The target is the ferredoxin subunit of bacterial biphenyl dioxygenase.

Target sequence: MALLTVAHVSELSPGEARAVEVGGRAIALFRREEGWYAIDNTCPHRGCPLAEGEVEKFLVTCPCHGSQFDIRTGAVVMPPALAPVRPYRVVVQGEDVQIEVP

Starting nanobody sequence, numbered sequentially along the chain: QVQLQESGGGLVQPGGSLRLSCAASGFTYPPLAMYWVRQAPEKGLEWVSTITLKGGRTYYKDSVKGRFTVSRDNAKNTLYLQMNSLKPEDAAQYYCAAVTREDDEFISYRGQGTQVTVSS

In silico complex, binder last:
């Protein structure tokens, strides 16, 4: 497992999300008032980008068919997706936002 | 006690229409989203359509897009599915489902279903 810097804290405000490439993975990074969260960016239903989805509390809605996931755990909450997405640990050190990848 | 009660199923000819209803009760707060799933004999559960509470956004399985319309009457706490141009492959038990948030947990509920039969 390695911590890789993917953003600086000033690059996202609370409520914003961004797709990042780190360790060969497409990851959706979310900033919330409660903290930072990261999950796979690729919706398991049809591959749509989860970073472009709307977020309410901890629930992201995939923009294509409305699958919903808990950004804290990657659990699928609403179909049509039937499989979870991988969650990643986010560490903020100073101004660096880091994601832990295998 | 949360209850979801579907109605409006029945027998219809190909090309016909049906309107399904789902009466929801027992929620402390309105569900975040409500959706329709269906199951034909010897098949798995298949998502059909979703409507969200915020924004009233609607989503459809590709094969029903343009034929089915999901809607929600918040005053009556009722979910609807208008099904037009019905095909034999649409025959299934249709279930209403809802997702709520309770103390940072997401909880899903599903009704007992209503049968839609499409035959000549």
């Amino acid at each position: 497992m390695a911590l890789l810097t993917v953003a600086h804290v000033s690059e996202l405000s609370p409520g914003e999300a961004r797709a990042v490439e780190v360790g060969g993975r497409a990851i959706a990074l979310f900033r919330r008032e409660e903290g930072w969260y990261a999950i796979d960016n690729t919706c398991p239903h049809r591959g749509c980008p989860l970073a472009e989805g709307e977020v309410e509390k901890f629930l992201v809605t995939c923009p294509c068919h409305g699958s919903q996931f808990d950004i804290r755990t990657g659990a699928v909450v609403m179909p049509p997706a039937l499989a979870p997405v991988r969650p990643y640990r986010v560490v903020v050190q100073g101004e660096d936002v880091q994601i832990e990848v295998p | 006690q949360v209850q979801l009660q579907e109605s409006g199923g029945g027998l219809v000819q190909p090309g016909g229409s049906l309107r399904l209803s789902c009466a929801a009760s027992g929620f402390t707060y309105p569900p975040l989203a409500m959706y329709w799933v269906r199951q034909a004999p010897e098949k798995g559960l298949e998502w059909v359509s979703t409507i969200t509470l915020k924004g009233g956004r609607t989503y459809y399985k590709d094969s029903v897009k343009g034929r089915f319309t999901v809607s929600r009457d918040n005053a009556k706490n009722t979910l609807y599915l208008q099904m037009n141009s019905l095909k034999p492959e649409d025959a299934a038990q249709y279930y209403c489902a809802a997702v709520t948030r309770e103390d940072d947990e997401f909880i899903s509920y599903r009704g007992q279903g209503t049968q839609v039969t499409v035959s000549s």

All structures and effects described here are predictions, and none rests on a binding measurement.

## Design 1: A33S+T52L

In the starting binder, Ala33 in CDR1 rests against target Met78, and Thr52 in CDR2 only grazes target Gln68. With A33S+T52L, the nanobody is predicted to bind more tightly, and both mutations are carried forward.

Ser33 keeps the Met78 contact and hydrogen-bonds to Gln68, while Leu52 meets target Thr61. Binder Leu32 and Phe106 also gain contacts with target Leu59 and Phe58, respectively. The small hydroxyl group and the added nonpolar surface may both help, but their effects cannot be separated.

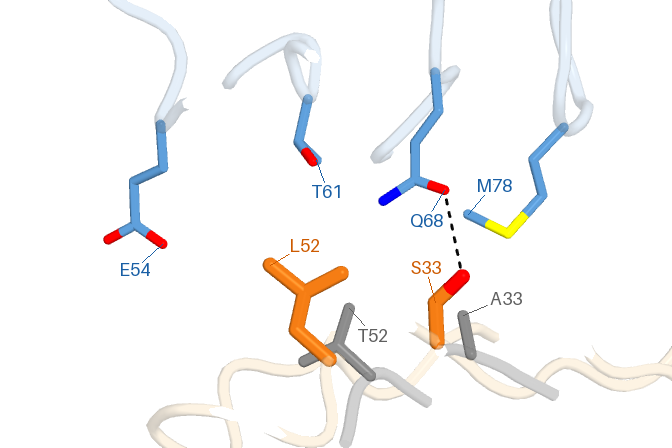
A33S+T52L beside target Glu54, Thr61, Gln68 and Met78, with old side chains in gray, new ones in orange and target residues in blue. The close-ups each come from a single predicted structure, whose polar contacts are dashed; the text follows the consensus of the predictions, so the two can differ.

## Design 2: Y35D+T50M

Binder Tyr35 in CDR1 lies against target Met78 and Pro79, and Thr50 in CDR2 also touches Met78. Y35D+T50M ranks far worse than the best design so far and yields no reliable model of the complex. A carboxylate may be costly to bury on this nonpolar patch, or the longer methionine may crowd it.

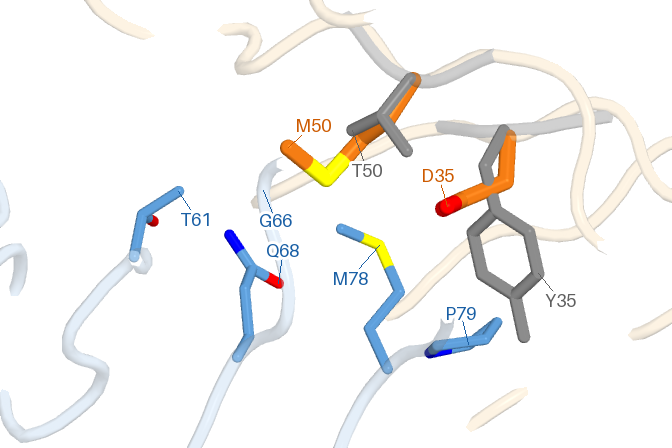
Y35D+T50M overlaid on the earlier pose, near target Thr61, Met78 and Pro79.

## Design 3: L52H

L52H replaces the CDR2 leucine that contacts target Thr61. The mutation is expected to reduce affinity, so leucine stays.

His52 still touches Thr61 and hydrogen-bonds to target Gln68, but binder Ser33 loses its own bond to that glutamine. Packing of binder Leu32 against target Leu59, and of binder Lys54 against target Glu56, also disappears. Histidine may compete with Ser33 and unsettle neighboring contacts.

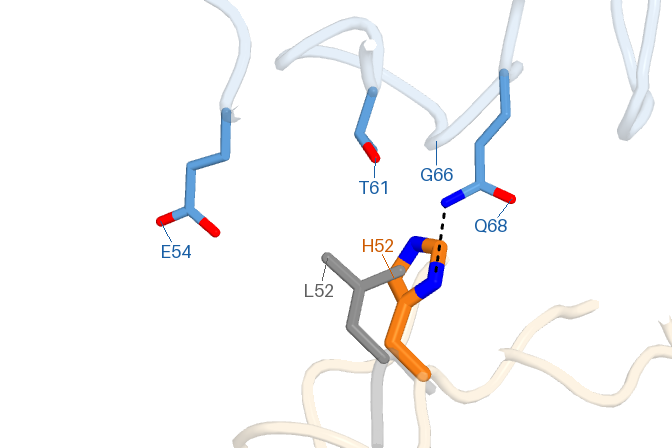
L52H with target Glu54, Thr61, Gly66 and Gln68.

## Design 4: R57K+F106K

Binder Arg57 in CDR2 only brushes target Glu54 and Pro63, whereas Phe106 in CDR3 nestles among target Phe58, Leu59, Asp70 and Val77. R57K+F106K is predicted to be strongly deleterious, and the binder's placement becomes uncertain. Putting a charge in a largely hydrophobic site seems the likelier cause, although neither mutation is tested alone.

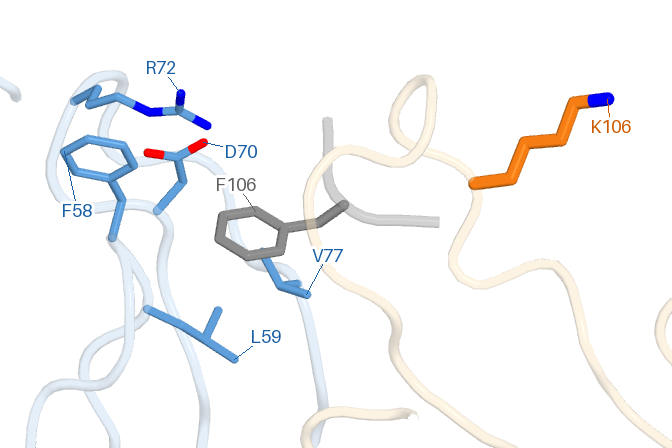
F106K overlaid on the earlier pose, among target Phe58, Leu59, Asp70 and Val77.

## Design 5: Y35M+F106M

Y35M+F106M removes the binder's aromatic rings from target Met78 and Pro79 and from the site around target Phe58, Leu59, Asp70 and Val77. This design is predicted to bind far more weakly.

Met35 keeps the tyrosine's partners, but Met106 retains only Phe58 and Leu59, and binder Thr50 loses Met78. Flexible methionines probably fill these sites less well than flat rings, despite being hydrophobic.

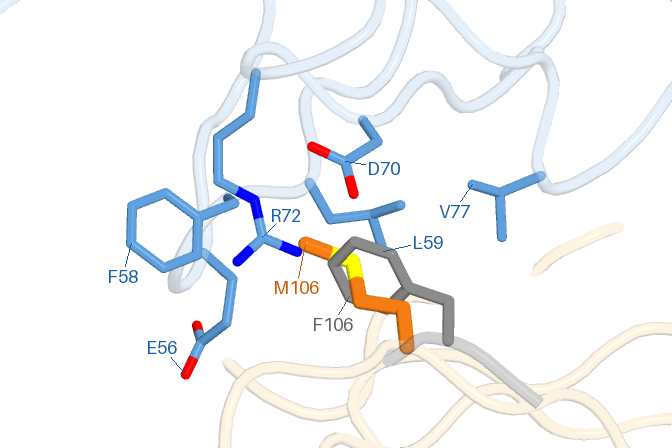
F106M with target Phe58, Leu59, Asp70 and Val77.

## Design 6: Y59L

Binder Tyr59 in CDR2 covers target Thr61, Cys64, His65 and Gly66. Y59L ranks far worse, leaving no well-defined binding mode. The broad tyrosine ring probably spans this stretch of the target in a way that a shorter, branched side chain cannot.

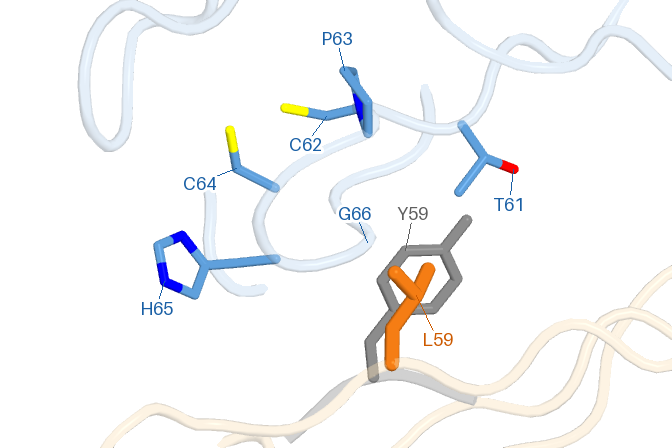
Y59L beside the target segment from Thr61 to Gly66.

## Design 7: S33W+V99T

Binder Ser33 bonds to target Gln68 and touches Met78, while Val99 in CDR3 contacts target Val77 and Met78. S33W+V99T is expected to reduce affinity sharply, and no dependable complex emerges. Tryptophan may be too large for the serine's space, and threonine may add unwelcome polarity to a nonpolar contact.

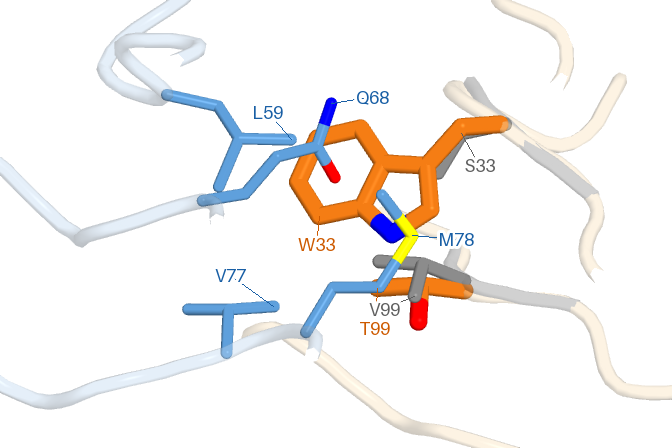
S33W+V99T overlaid on the earlier pose, with target Leu59, Gln68, Val77 and Met78.

## Design 8: L32W

L32W enlarges the CDR1 leucine that sits against target Glu56 and Leu59. The variant is predicted to bind far worse and cannot be placed on the target with confidence. There is probably too little room here for a rigid indole ring.

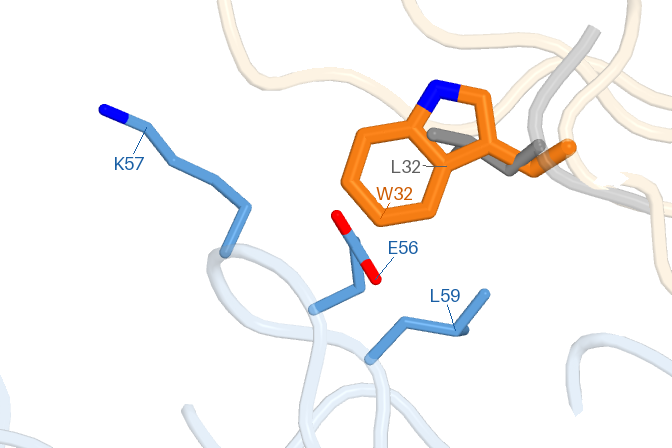
L32W with target Glu56, Lys57 and Leu59.

## Design 9: T50D+R57S

In the binder's CDR2, Thr50 contacts target Met78, and Arg57 lies just within reach of target Glu54 and Pro63. T50D+R57S ranks far worse, with no trustworthy bound arrangement. Aspartate may be poorly solvated beside Met78. Both mutations also make the binder more negative near an acidic part of the target, which could add to the penalty.

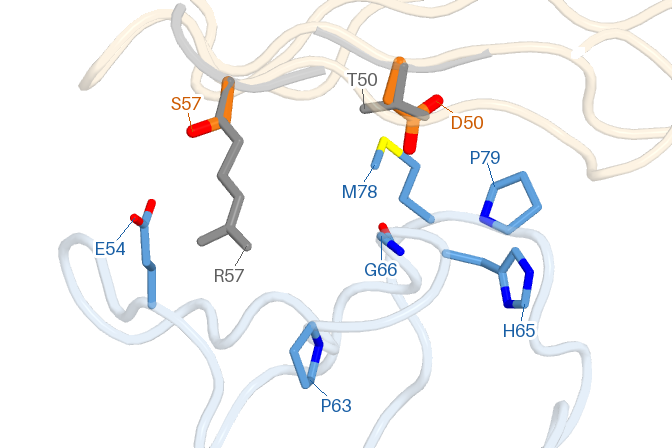
T50D+R57S overlaid on the earlier pose, near target Glu54, Pro63 and Met78.

## Design 10: L32A+V99M

L32A+V99M shortens the binder leucine touching target Glu56 and Leu59 and lengthens the valine touching target Val77 and Met78. The pair is predicted to be strongly deleterious, and the interface is left undefined. Alanine may leave a gap, methionine may overfill its site, or both.

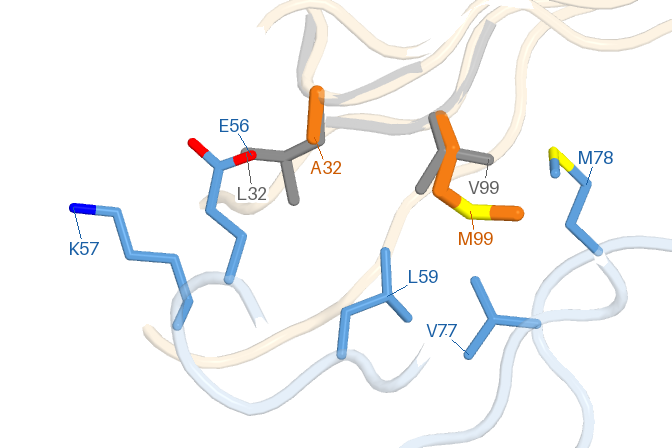
L32A+V99M overlaid on the earlier pose, with target Glu56, Leu59, Val77 and Met78.

## Design 11: F106M

Here F106M alone replaces the CDR3 ring that contacts target Phe58, Leu59, Asp70 and Val77. The nanobody is predicted to bind far more weakly and has no reliable position on the target. Losing this ring is therefore enough for a large penalty and could account for design 5, leaving the effect of Y35M unknown.

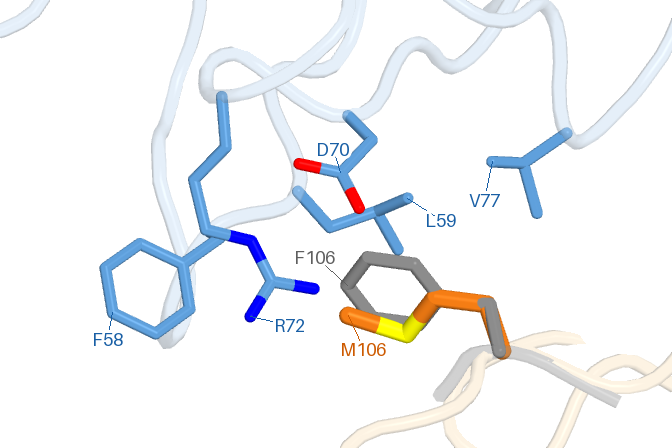
F106M among target Phe58, Leu59, Asp70, Arg72 and Val77.

## Design 12: V99L+F106M

V99L+F106M combines the same ring replacement with a larger residue at binder Val99, which touches target Val77 and Met78. It ranks far worse than the best design so far, again without a convincing complex. Leucine does not make up for the missing phenylalanine, and its own effect is unresolved.

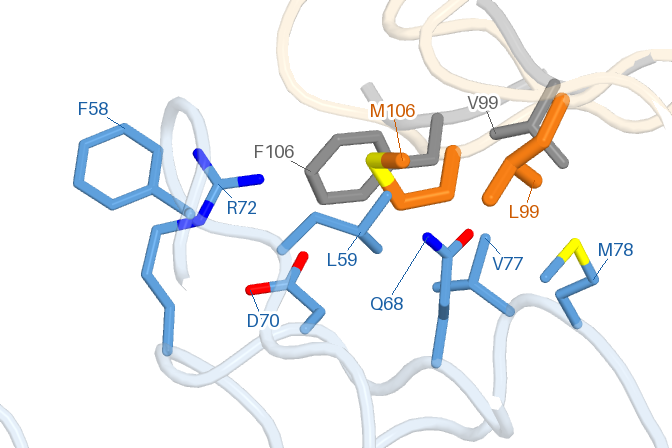
V99L+F106M overlaid on the earlier pose, near target Phe58, Leu59, Val77 and Met78.

## Design 13: R101F+S108N

In the binder's CDR3, Arg101 contacts target Lys57 and Phe58, bringing its positive charge close to the lysine's, and Ser108 only skims target Val77. R101F+S108N is expected to enhance affinity greatly, and it becomes the best design so far.

Phe101 keeps the arginine's packing partners without the charge, Asn108 hydrogen-bonds to the Val77 backbone, and binder Leu32 now reaches Lys57. Relief of repulsion and the new bond are both plausible reasons, but neither is isolated.

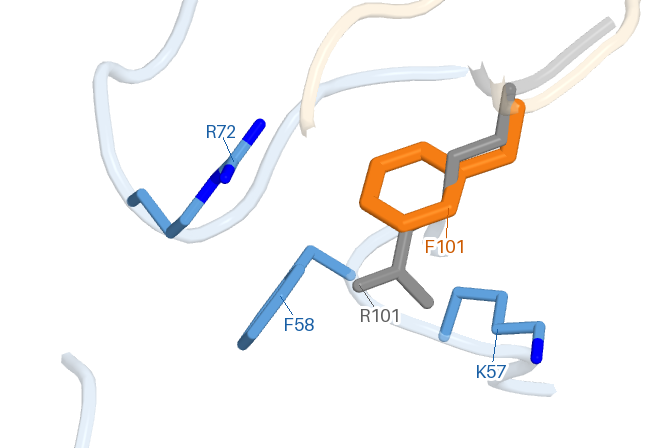
R101F with target Lys57, Phe58 and Arg72.

## Design 14: F106W

F106W enlarges the binder ring lodged among target Phe58, Leu59, Asp70 and Val77. The variant is predicted to bind worse, and phenylalanine is retained.

Trp106 keeps these partners and adds a hydrogen bond to Asp70. However, binder Val99 loses target Val77, and binder Asp104 loses its backbone hydrogen bond with target Arg72. The larger ring seems to fit at its neighbors' expense, though it costs less than methionine did.

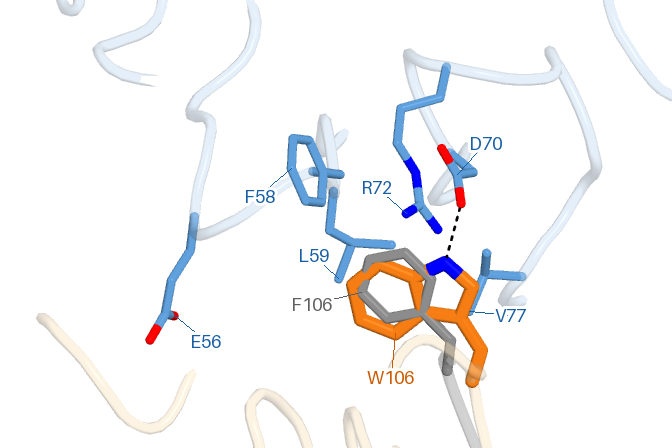
F106W with target Phe58, Leu59, Asp70, Arg72 and Val77.

## Design 15: G55S

G55S adds a side chain to binder Gly55 in CDR2, which has no consistent contact with the target. The mutation is predicted to be beneficial and is carried forward.

Ser55 hydrogen-bonds to target Glu54, while binder Arg57 loses a salt bridge that it makes to this glutamate in the preceding best design. The short hydroxyl side chain may be a better-placed partner than the flexible arginine.

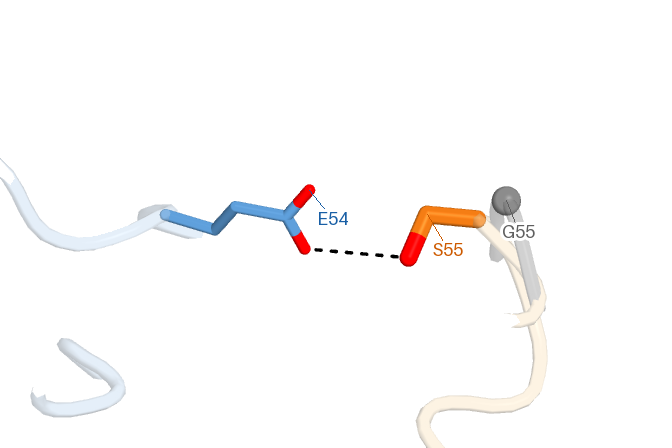
G55S beside target Glu54.

## Design 16: D104I

Binder Asp104 in CDR3 engages target Arg72 through a backbone hydrogen bond and a salt bridge. D104I is predicted to be roughly neutral and is not adopted. Ile104 keeps only the backbone bond, which suggests that the salt bridge adds little overall.

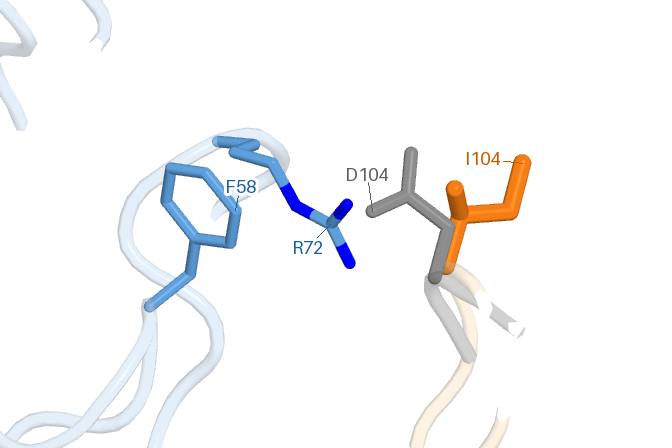
D104I with target Phe58 and Arg72.

## Design 17: F106K+N108I

Binder Phe106 contacts target Phe58, Leu59, Asp70 and Val77, and binder Asn108 bonds to the Val77 backbone. F106K+N108I ranks far worse.

Lys106 retains only Val77, and Ile108 hardly reaches it, having no side-chain group for the hydrogen bond. Binder Tyr59 also loses target Pro63. Binder Asp104 gains a salt bridge to target Lys57 and a contact with Phe58, apparently too little to offset these losses.

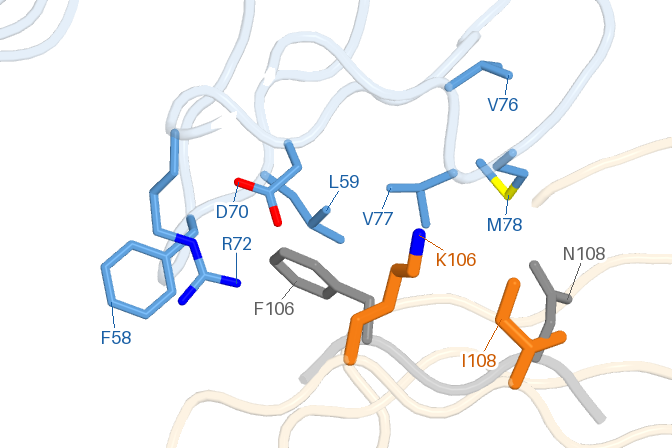
F106K+N108I with target Phe58, Leu59, Asp70 and Val77.

## The best design and what the target favors

Design 15 is the best overall. It carries A33S+T52L+G55S+R101F+S108N and is predicted to bind far more tightly than the starting nanobody.

Final sequence: QVQLQESGGGLVQPGGSLRLSCAASGFTYPPLSMYWVRQAPEKGLEWVSTILLKSGRTYYKDSVKGRFTVSRDNAKNTLYLQMNSLKPEDAAQYYCAAVTFEDDEFINYRGQGTQVTVSS

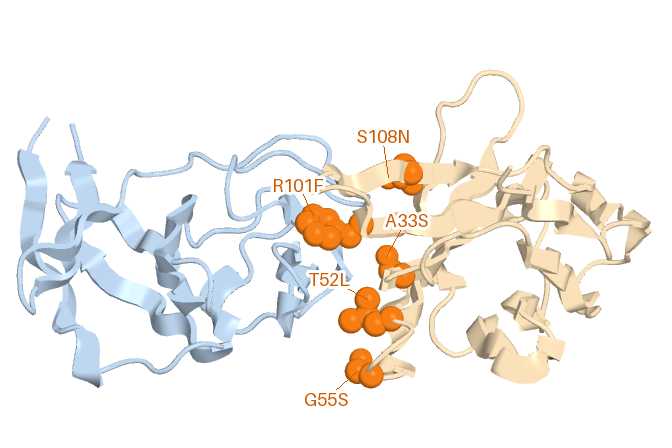
The whole final complex, with the target in pale blue, the binder in pale orange and side chains that differ from the start as orange spheres.

The predictions favor an interface built on closely fitted aromatic and nonpolar side chains. The clearest cases are binder Phe106 against target Phe58, Leu59, Asp70 and Val77, binder Tyr59 over target Thr61 and His65, and leucines at binder positions 32 and 52. Around target Met78, the binder's Tyr35 and compact Thr50 and Val99 appear worth keeping, although they are changed only in pairs. The binder's framework also takes part, with Trp47 against target His65, Pro79 and Pro80 and Asp62 paired with target Arg46, but neither is varied.

Around this core, the favored designs use short, neutral hydrogen-bonding residues: binder Ser33 for target Gln68, Ser55 for target Glu54 and Asn108 for the target's Val77 backbone. They also place an uncharged Phe101 beside target Lys57. Of these, only Ser55 is shown to help alone. Binder position 104 accepts either aspartate or isoleucine.

The predictions argue against removing the rings at binder positions 59 and 106, against tryptophan at 32 or 106 and histidine at 52, and, less directly, against charges on the nonpolar patches. A new hydrogen bond is no guarantee of better predicted binding when the residue that makes it disturbs the packing nearby.